# Nanobody substitutions against a Primase C-terminal 2 domain-containing protein

The binder, a nanobody, covers a patch of helices and loops on its target, a Primase C-terminal 2 domain-containing protein. There a lysine lies beside several nonpolar side chains.

Target sequence: MADDIFTTLDWSEPPKDMSKPLQALWWLKKGEFRVGPEWEKAHNIVQAMEGVQQFDWVHALMHWIEADMGNADYWYRRAGKRRATASVSAEWEHIAAALSEVTKH

Starting binder: QLQLVESGGGLVQAGGSMRLSCAASGTNPHIVVGWHRQAPGKQRELVAKILLGYTLYDDSVKGRFTISRDNTKNTVYLQMNSLKVEDTAVYYCAAQDISRPDPRYWGQGTQVTVSS

Backbone model:
Amino acid sequence: MADDIFTTLDWSEPPKDMSKPLQALWWLKKGEFRVGPEWEKAHNIVQAMEGVQQFDWVHALMHWIEADMGNADYWYRRAGKRRATASVSAEWEHIAAALSEVTKH
Amino acid sequence: QLQLVESGGGLVQAGGSMRLSCAASGTNPHIVVGWHRQAPGKQRELVAKILLGYTLYDDSVKGRFTISRDNTKNTVYLQMNSLKVEDTAVYYCAAQDISRPDPRYWGQGTQVTVSS
């Protein structure tokens, strides 16, 4: 299931059956962890439900991607999470694994 | 193309219950739909919103209000229990399509008046 969702990055849109937080992560990986159109699509998703843990957690990573560590720390706190890794790509994998486990249940 | 029509408002005694409906034609479960309210002399504030199965509530209504969506009828409900006089406001349905750059869409509002 998790492997399948990250084999679709050549699609123009994420799989519709992904949760919204996973769709945001899909966009961030498609955009190669850079600020740009894909980052903006992920941002639209996470802004839609600010205050829901899964959305806030991805939101924190997005501010790390843009090197805004003050906002990243704010959103980590809102999500009740801590930065677990030393790099954006590793953090993305950590979050994706955690959120994929939740959607299986 | 989004059209939002609120209904179900009116007068209710404190402690009572009321259900608001928002007929949200042109929406789907991937569009955020929510309820906002504006009390006299105050700014419009978020009450609750729903996106797929995710819900969010303002702290002042948690445990008393429930937002739900019937996808077969394109209708979003706000069940309001244990109503207080301070819940008196015009309640607005709002929709936001997060896949588009467009701003949020608003209904015309429905008055809820809670009497003591």
């Amino acid at each position: 299931m998790a492997d399948d969702i990250f084999t679709t990055l050549d699609w123009s849109e994420p799989p519709k059956d992904m949760s919204k937080p996973l769709q945001a992560l899909w966009w961030l990986k498609k955009g190669e962890f850079r600020v740009g159109p894909e980052w903006e699509k992920a941002h639209n998703i996470v802004q839609a439900m600010e205050g829901v843990q899964q959305f806030d957690w991805v939101h924190a990573l997005m501010h790390w991607i843009e090197a805004d560590m003050g906002n990243a720390d704010y959103w980590y706190r809102r999500a009740g999470k801590r930065r677990a890794t030393a790099s954006v790509s590793a953090e993305w994998e950590h979050i994706a694994a955690a959120l994929s486990e939740v959607t299986k249940h | 193309q989004l059209q939002l029509v609120e209904s179900g408002g009116g007068l209710v005694q404190a402690g009572g219950s009321m259900r608001l409906s928002c007929a949200a034609s042109g929406t789907n479960p991937h569009i955020v739909v929510g309820w906002h309210r504006q009390a006299p002399g105050k700014q419009r504030e978020l009450v609750a919103k729903i996106l797929l199965g995710y819900t969010l509530y303002d702290d002042s209504v948690k445990g008393r209000f429930t937002i739900s969506r019937d996808n077969t009828k394109n209708t979003v409900y706000l069940q309001m229990n244990s109503l207080k006089v301070e819940d008196t406001a015009v309640y607005y349905c709002a929709a936001q399509d997060i896949s588009r750059p467009d701003p949020r869409y608003w209904g015309q509002g429905t008055q809820v008046t809670v009497s003591s």

All structures and binding effects here come from computation rather than measurement. Numbering is sequential along each chain. Every substitution is in the binder, and each mutant is built from and compared with the working design, the best so far.

## Glu30 and Glu53

Q: In CDR1, His30 hydrogen-bonds to and rests against target Lys20; in CDR2, Gly53 makes no lasting contact. Is glutamate in place of both harmful or helpful?

A: Very helpful, by prediction, and both substitutions are kept. Glu30 forms a salt bridge with Lys20 while Glu53 finds no steady partner. Charge pairing may explain the gain, though neither substitution is tested alone.

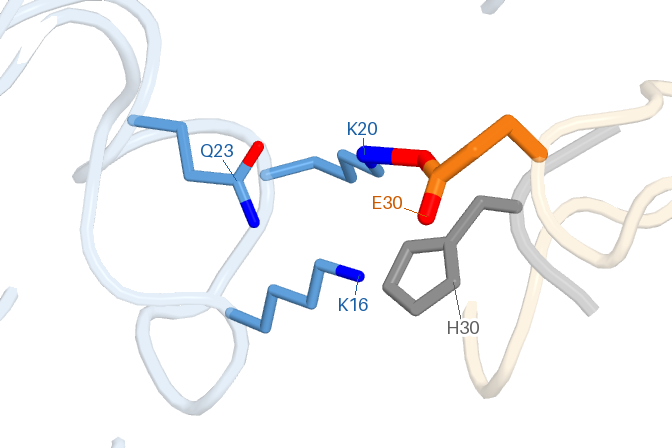
Glutamate (orange) in place of His30 (gray), with target Lys16, Lys20 and Gln23 (blue). The close-ups each come from a single predicted structure, whose polar contacts are dashed; the text goes by what most predictions agree on, which may be fewer bonds.

## Val30

Q: Say we put valine in place of Glu30, the salt-bridge partner of target Lys20. Gain, loss, or no real change?

A: A predicted loss, so Glu30 stays. Valine makes no lasting contact, probably leaving the lysine's charge without a partner.

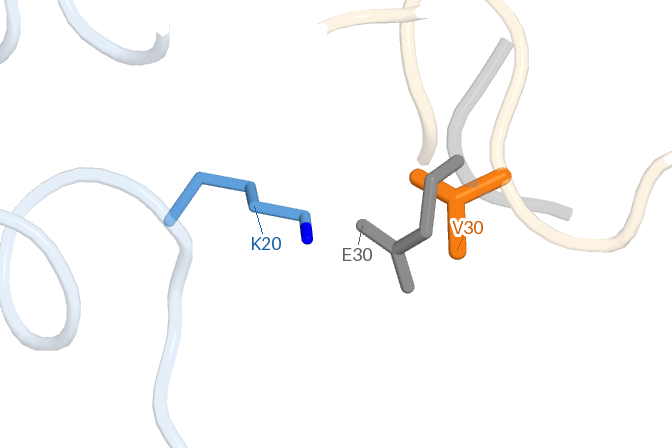
Valine in place of Glu30, with target Lys20.

## Asp51 and Ile55

Q: In CDR2, Leu51 packs against target Met49 and Phe55, while Thr55 grazes target Met49 and Val52. Does aspartate in place of Leu51, with isoleucine in place of Thr55, improve binding, or is it a liability?

A: It's a large predicted liability, and is dropped. No reliable binding arrangement emerges. A charge among nonpolar neighbors is a plausible cause, although Ile55 may contribute.

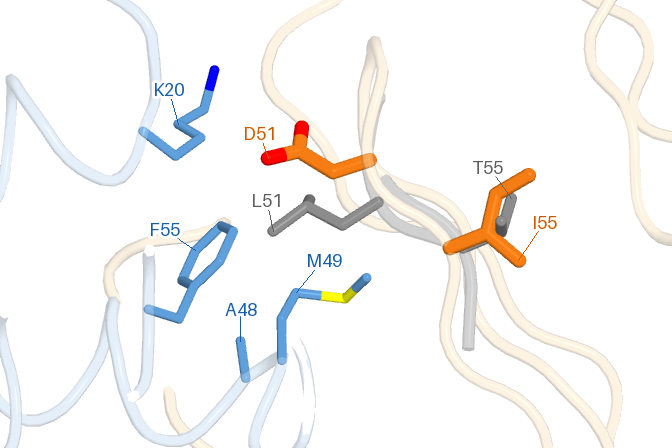
Aspartate and isoleucine in place of Leu51 and Thr55, with target Lys20, Ala48, Met49 and Phe55.

## Trp98

Q: In CDR3, Ile98 lies against target Lys20 and Ala48. Does tryptophan in its place damage the interface?

A: Yes, predicted binding suffers, so Ile98 stays. Tryptophan meets target Ile45 instead, and new contacts elsewhere, with target Asn44, Met49 and Glu50, do not compensate. The ring may be too large for isoleucine's spot.

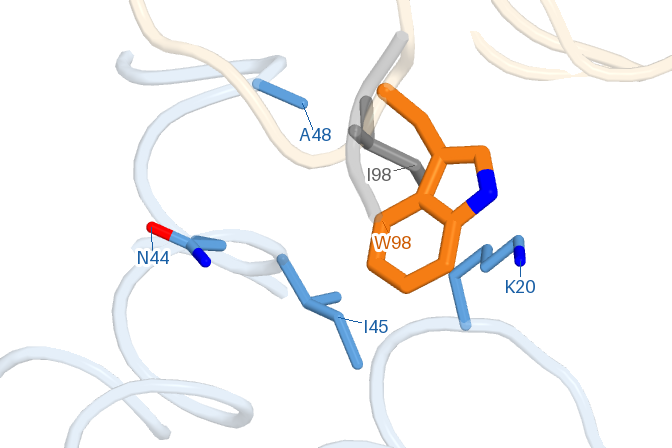
Tryptophan in place of Ile98, with target Lys20, Asn44, Ile45 and Ala48.

## Ala56 and Pro98

Q: Leu56 in CDR2 touches target Gly51, and Ile98 touches target Lys20 and Ala48. Is binding worse or better with alanine in place of Leu56 and proline in place of Ile98?

A: Far worse, as computed, and neither is kept. The binder cannot be placed confidently. Alanine may sacrifice packing, and proline may distort CDR3.

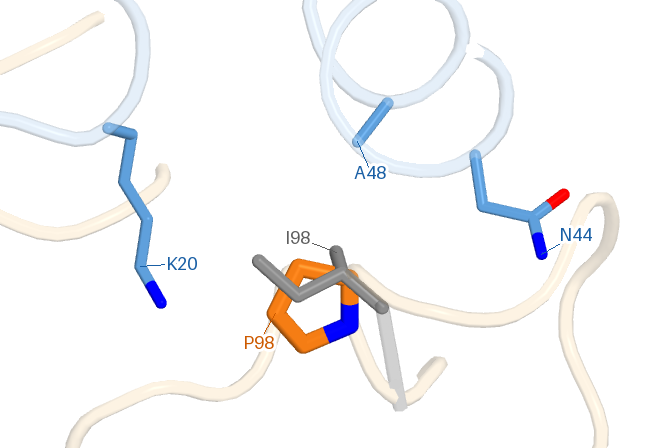
Proline in place of Ile98, with target Lys20, Asn44 and Ala48.

## Trp32 and Tyr51

Q: Val32 in CDR1 brushes target Ala48 and Met49; Leu51 rests on target Met49 and Phe55. Would tryptophan in place of Val32 and tyrosine in place of Leu51 be a step backward?

A: Yes, modelled binding worsens sharply, and both are dropped. Both rings meet Met49 and Trp32 hydrogen-bonds to the Ala48 backbone, but the binder shifts and its Lys49 loses hold of those same residues. Crowding seems likely.

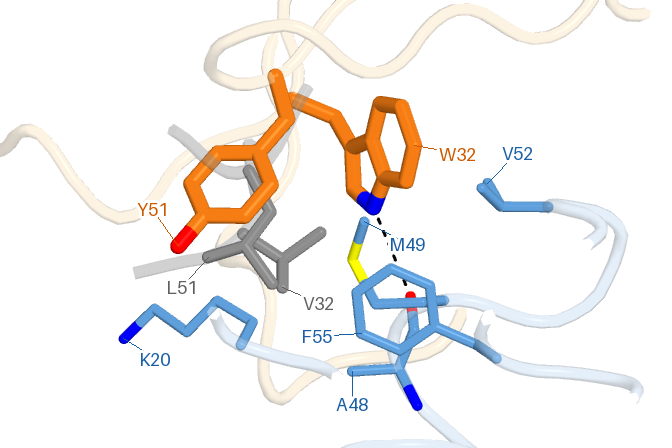
Tryptophan and tyrosine in place of Val32 and Leu51, with target Lys20, Ala48, Met49, Val52 and Phe55.

## Val52

Q: Leu52 in CDR2 leans on target Lys20. Is valine in its place harmful or helpful?

A: Neither, by prediction, so the working design stands. Valine also reaches Lys20, suggesting that the shorter side chain packs comparably.

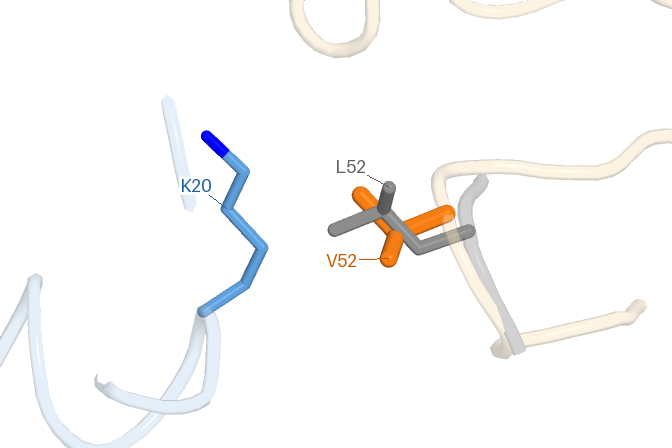
Valine in place of Leu52, with target Lys20.

## Ile49 and Tyr52

Q: Lys49 in CDR2 hydrogen-bonds to the target's Ala48 backbone and touches its Met49; Leu52 meets target Lys20. Say we put isoleucine in place of Lys49 and tyrosine in place of Leu52. Gain, loss, or no real change?

A: A large computed loss, with no dependable pose; neither is kept. Isoleucine's side chain cannot supply the hydrogen bond, though tyrosine's bulk could also matter.

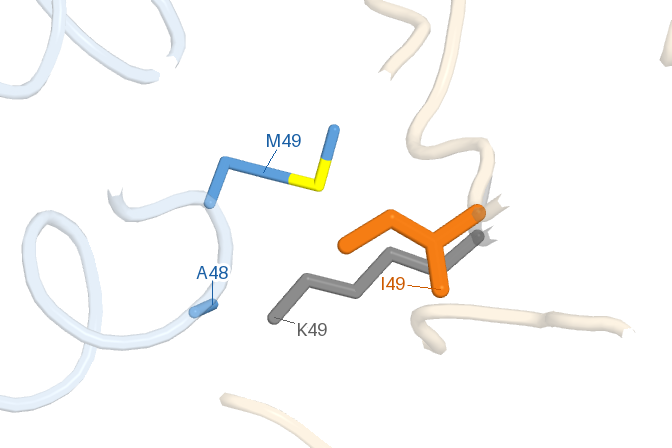
Isoleucine in place of Lys49, with target Ala48 and Met49.

## Glu52 and Val56

Q: Leu52 contacts target Lys20, and Leu56 target Gly51. Does glutamate in place of Leu52, with valine in place of Leu56, improve binding, or is it a liability?

A: It improves predicted binding, and both join the working design. Glu52 packs against Lys20, adding a salt bridge and a hydrogen bond to its backbone. Val56 meets target Met49, and binder Tyr54 reaches target Val52. Charge and packing may both help.

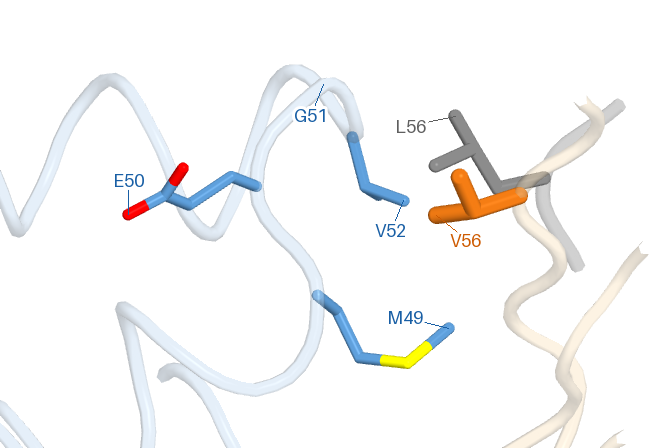
Valine in place of Leu56, with target Met49, Glu50, Gly51 and Val52.

## Asp30 and Leu56

Q: Glu30 pairs with target Lys20, and Val56 touches target Met49. Do aspartate in place of Glu30 and leucine in place of Val56 damage the interface?

A: No, binding is expected to hold, though neither is adopted. Asp30 preserves the salt bridge, the binder's Pro29 backbone hydrogen-bonds to Lys20, and Leu56 spans target Met49, Gly51 and Val52. The extra contacts bring no evident benefit.

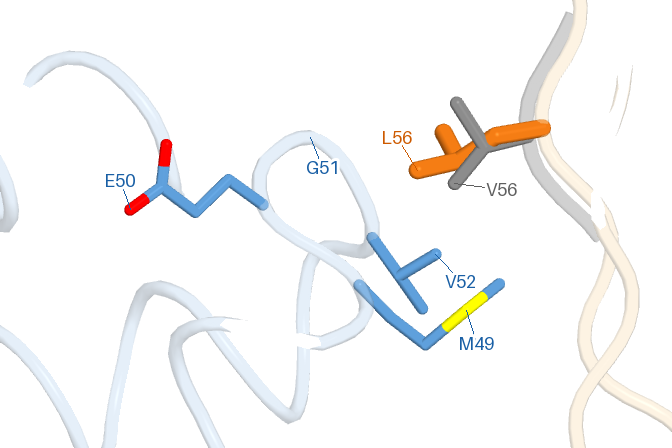
Leucine in place of Val56, with target Met49, Glu50, Gly51 and Val52.

## Leu56 and Phe96

Q: Val56 rests on target Met49, while Gln96 in CDR3 has no steady contact. Is binding worse or better with leucine in place of Val56 and phenylalanine in place of Gln96?

A: Neither; it is about unchanged in the model, and the working design stands. Leu56 touches target Gly51 instead, and Phe96 meets target Ala48. The effects might cancel.

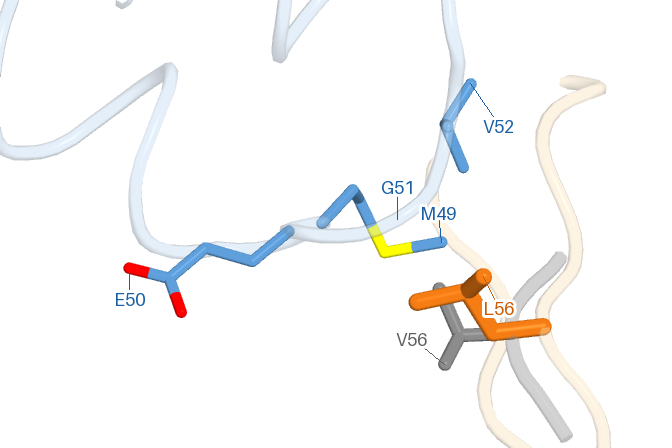
Leucine in place of Val56, with target Met49, Glu50, Gly51 and Val52.

## Phe96

Q: Gln96 still lacks a target partner. Would phenylalanine in its place, alone, be a step backward?

A: No, a predicted step forward, and it is kept. The ring settles on target Ala48, probably burying nonpolar surface. This suggests Leu56 offsets the benefit in the previous mutant.

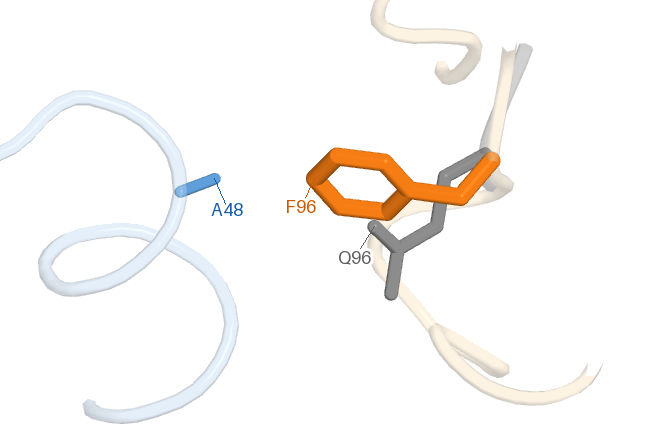
Phenylalanine in place of Gln96, with target Ala48.

## Trp49

Q: Lys49 engages the target's Ala48 backbone and Met49. Is tryptophan in its place harmful or helpful?

A: Very harmful, by prediction, so Lys49 stays. Tryptophan loses the hydrogen bond and only skims Met49, and binder Ile98 leaves target Lys20. A new salt bridge from binder Glu30 to target Lys16 does not compensate. The site appears to need a slender hydrogen-bond donor.

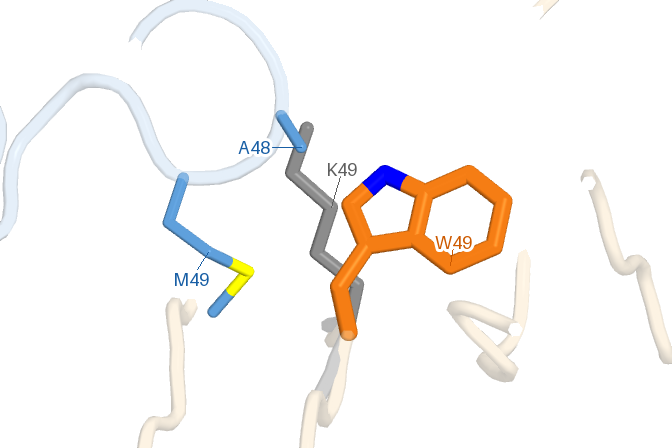
Tryptophan in place of Lys49, with target Ala48 and Met49.

## Leu56 and Thr99

Q: Val56 contacts target Met49; Ser99 in CDR3 grazes target Asn44. Say we put leucine in place of Val56 and threonine in place of Ser99. Gain, loss, or no real change?

A: A modelled loss; neither is kept. Leu56 trades Met49 for target Gly51 and Val52, Thr99 still only grazes Asn44, and binder Glu52 gains a hydrogen bond to the target's Lys20 backbone. These contacts leave the cause unclear.

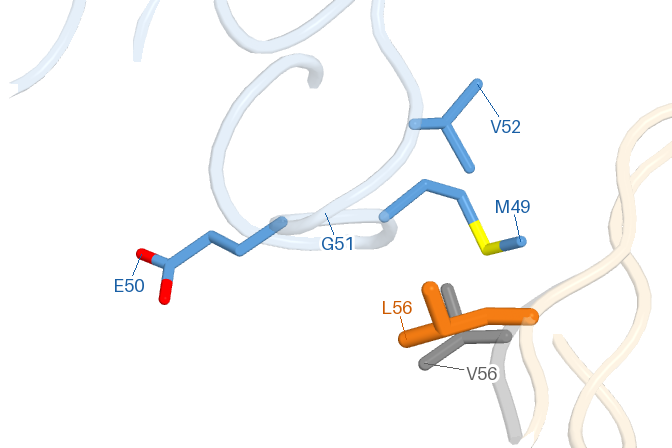
Leucine in place of Val56, with target Met49, Glu50, Gly51 and Val52.

## Asn30 and Asp52

Q: Glu30 and Glu52 both form salt bridges with target Lys20, and Glu52 also packs against it. Does asparagine in place of Glu30, with aspartate in place of Glu52, improve binding, or is it a liability?

A: It improves computed binding, and both are kept. Asp52 holds a salt bridge, Asn30 scarcely reaches Lys20, and the binder's Pro29 backbone hydrogen-bonds to that lysine. One well-placed acid may be enough.

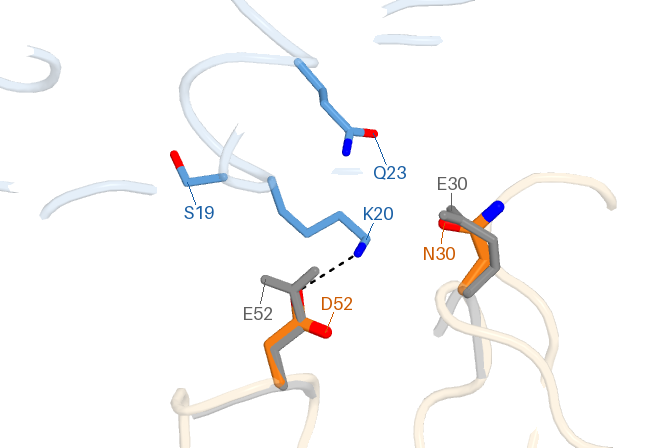
Asparagine and aspartate in place of Glu30 and Glu52, with target Ser19, Lys20 and Gln23.

## Trp32

Q: Val32 lightly touches target Ala48 and Met49. Does tryptophan in its place damage the interface?

A: Yes, predicted binding suffers greatly, so Val32 stays. Tryptophan takes over the Ala48 contact from binder Phe96, while binder Tyr54 gains Met49. As with the earlier Trp32 mutant, the ring seems to displace useful neighbors.

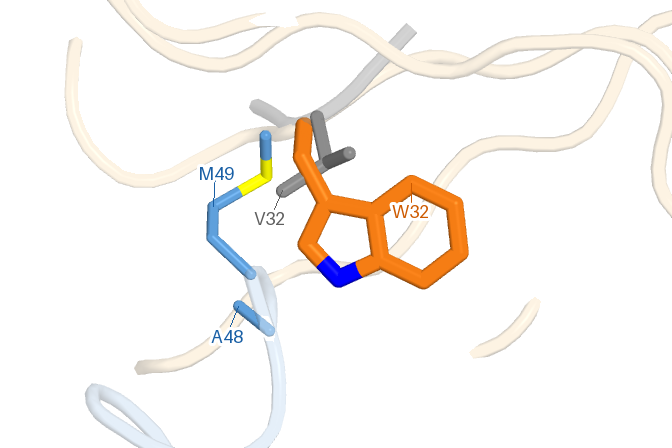
Tryptophan in place of Val32, with target Ala48 and Met49.

## Ala32 and Ser51

Q: Val32 brushes target Ala48 and Met49, and Leu51 now lies against target Lys20 and Met49. Is binding worse or better with alanine in place of Val32 and serine in place of Leu51?

A: Far worse, as modelled; both are dropped. Each touches Met49, and binder Ile98 gains target Asn44, but binder Val56 loses Met49. The smaller side chains probably cover the methionine poorly.

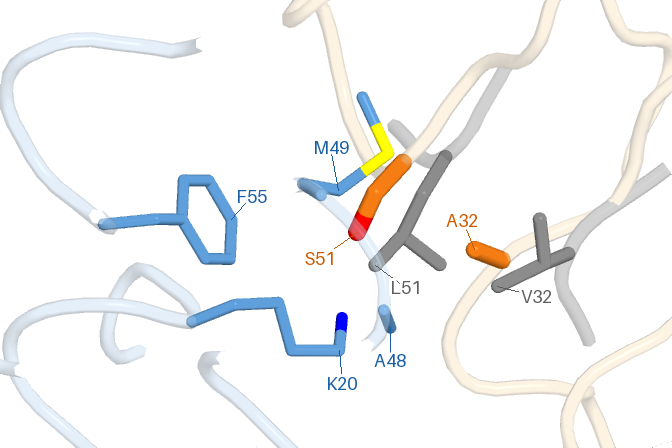
Alanine and serine in place of Val32 and Leu51, with target Lys20, Ala48, Met49 and Phe55.

## Arg49 and Ile54

Q: Lys49 holds the target's Ala48 backbone and Met49; Tyr54 in CDR2 covers target Pro21, Val52 and Phe55. Would arginine in place of Lys49 and isoleucine in place of Tyr54 be a step backward?

A: Yes, predicted binding worsens greatly, and neither is kept. Arginine retains the backbone hydrogen bond but loses Met49, while isoleucine exchanges Pro21 for Met49. Either packing change could be responsible.

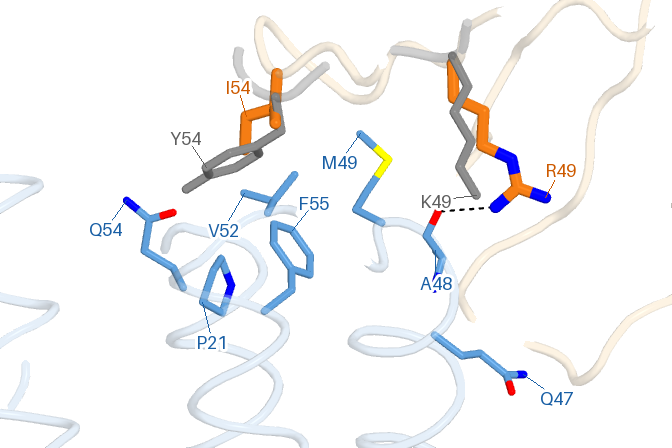
Arginine and isoleucine in place of Lys49 and Tyr54, with target residues including Pro21, Ala48, Met49, Val52 and Phe55.

## What this target wants

The best design overall carries Asn30, Asp52, Glu53, Val56 and Phe96. It is predicted to bind far better than the start, through a confidently modelled interface.

Final binder: QLQLVESGGGLVQAGGSMRLSCAASGTNPNIVVGWHRQAPGKQRELVAKILDEYTVYDDSVKGRFTISRDNTKNTVYLQMNSLKVEDTAVYYCAAFDISRPDPRYWGQGTQVTVSS

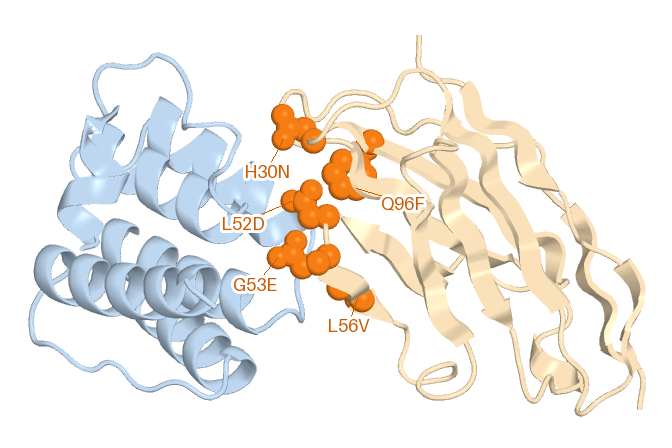
The final complex, with the target pale blue, the binder pale orange and side chains that differ from the start as orange spheres.

The predictions favor an acidic partner for target Lys20, here binder Asp52, supported by the binder's Pro29 backbone. They also favor lysine at binder position 49, which both hydrogen-bonds to the target's Ala48 backbone and packs against its Met49.

Around these, they favor medium-sized aliphatic side chains: Leu51 and Val56 against target Met49, and Ile98 against target Lys20, Ile45 and Ala48. Aromatic rings suit binder position 54, over target Pro21, Val52 and Phe55, and position 96, over target Ala48.

The predictions argue against tryptophan at binder positions 32, 49 and 98, and against leaving target Lys20 unpaired. Replacing binder Leu51 or Tyr54, or putting proline at 98, also looks unfavorable, though that evidence comes only from paired substitutions.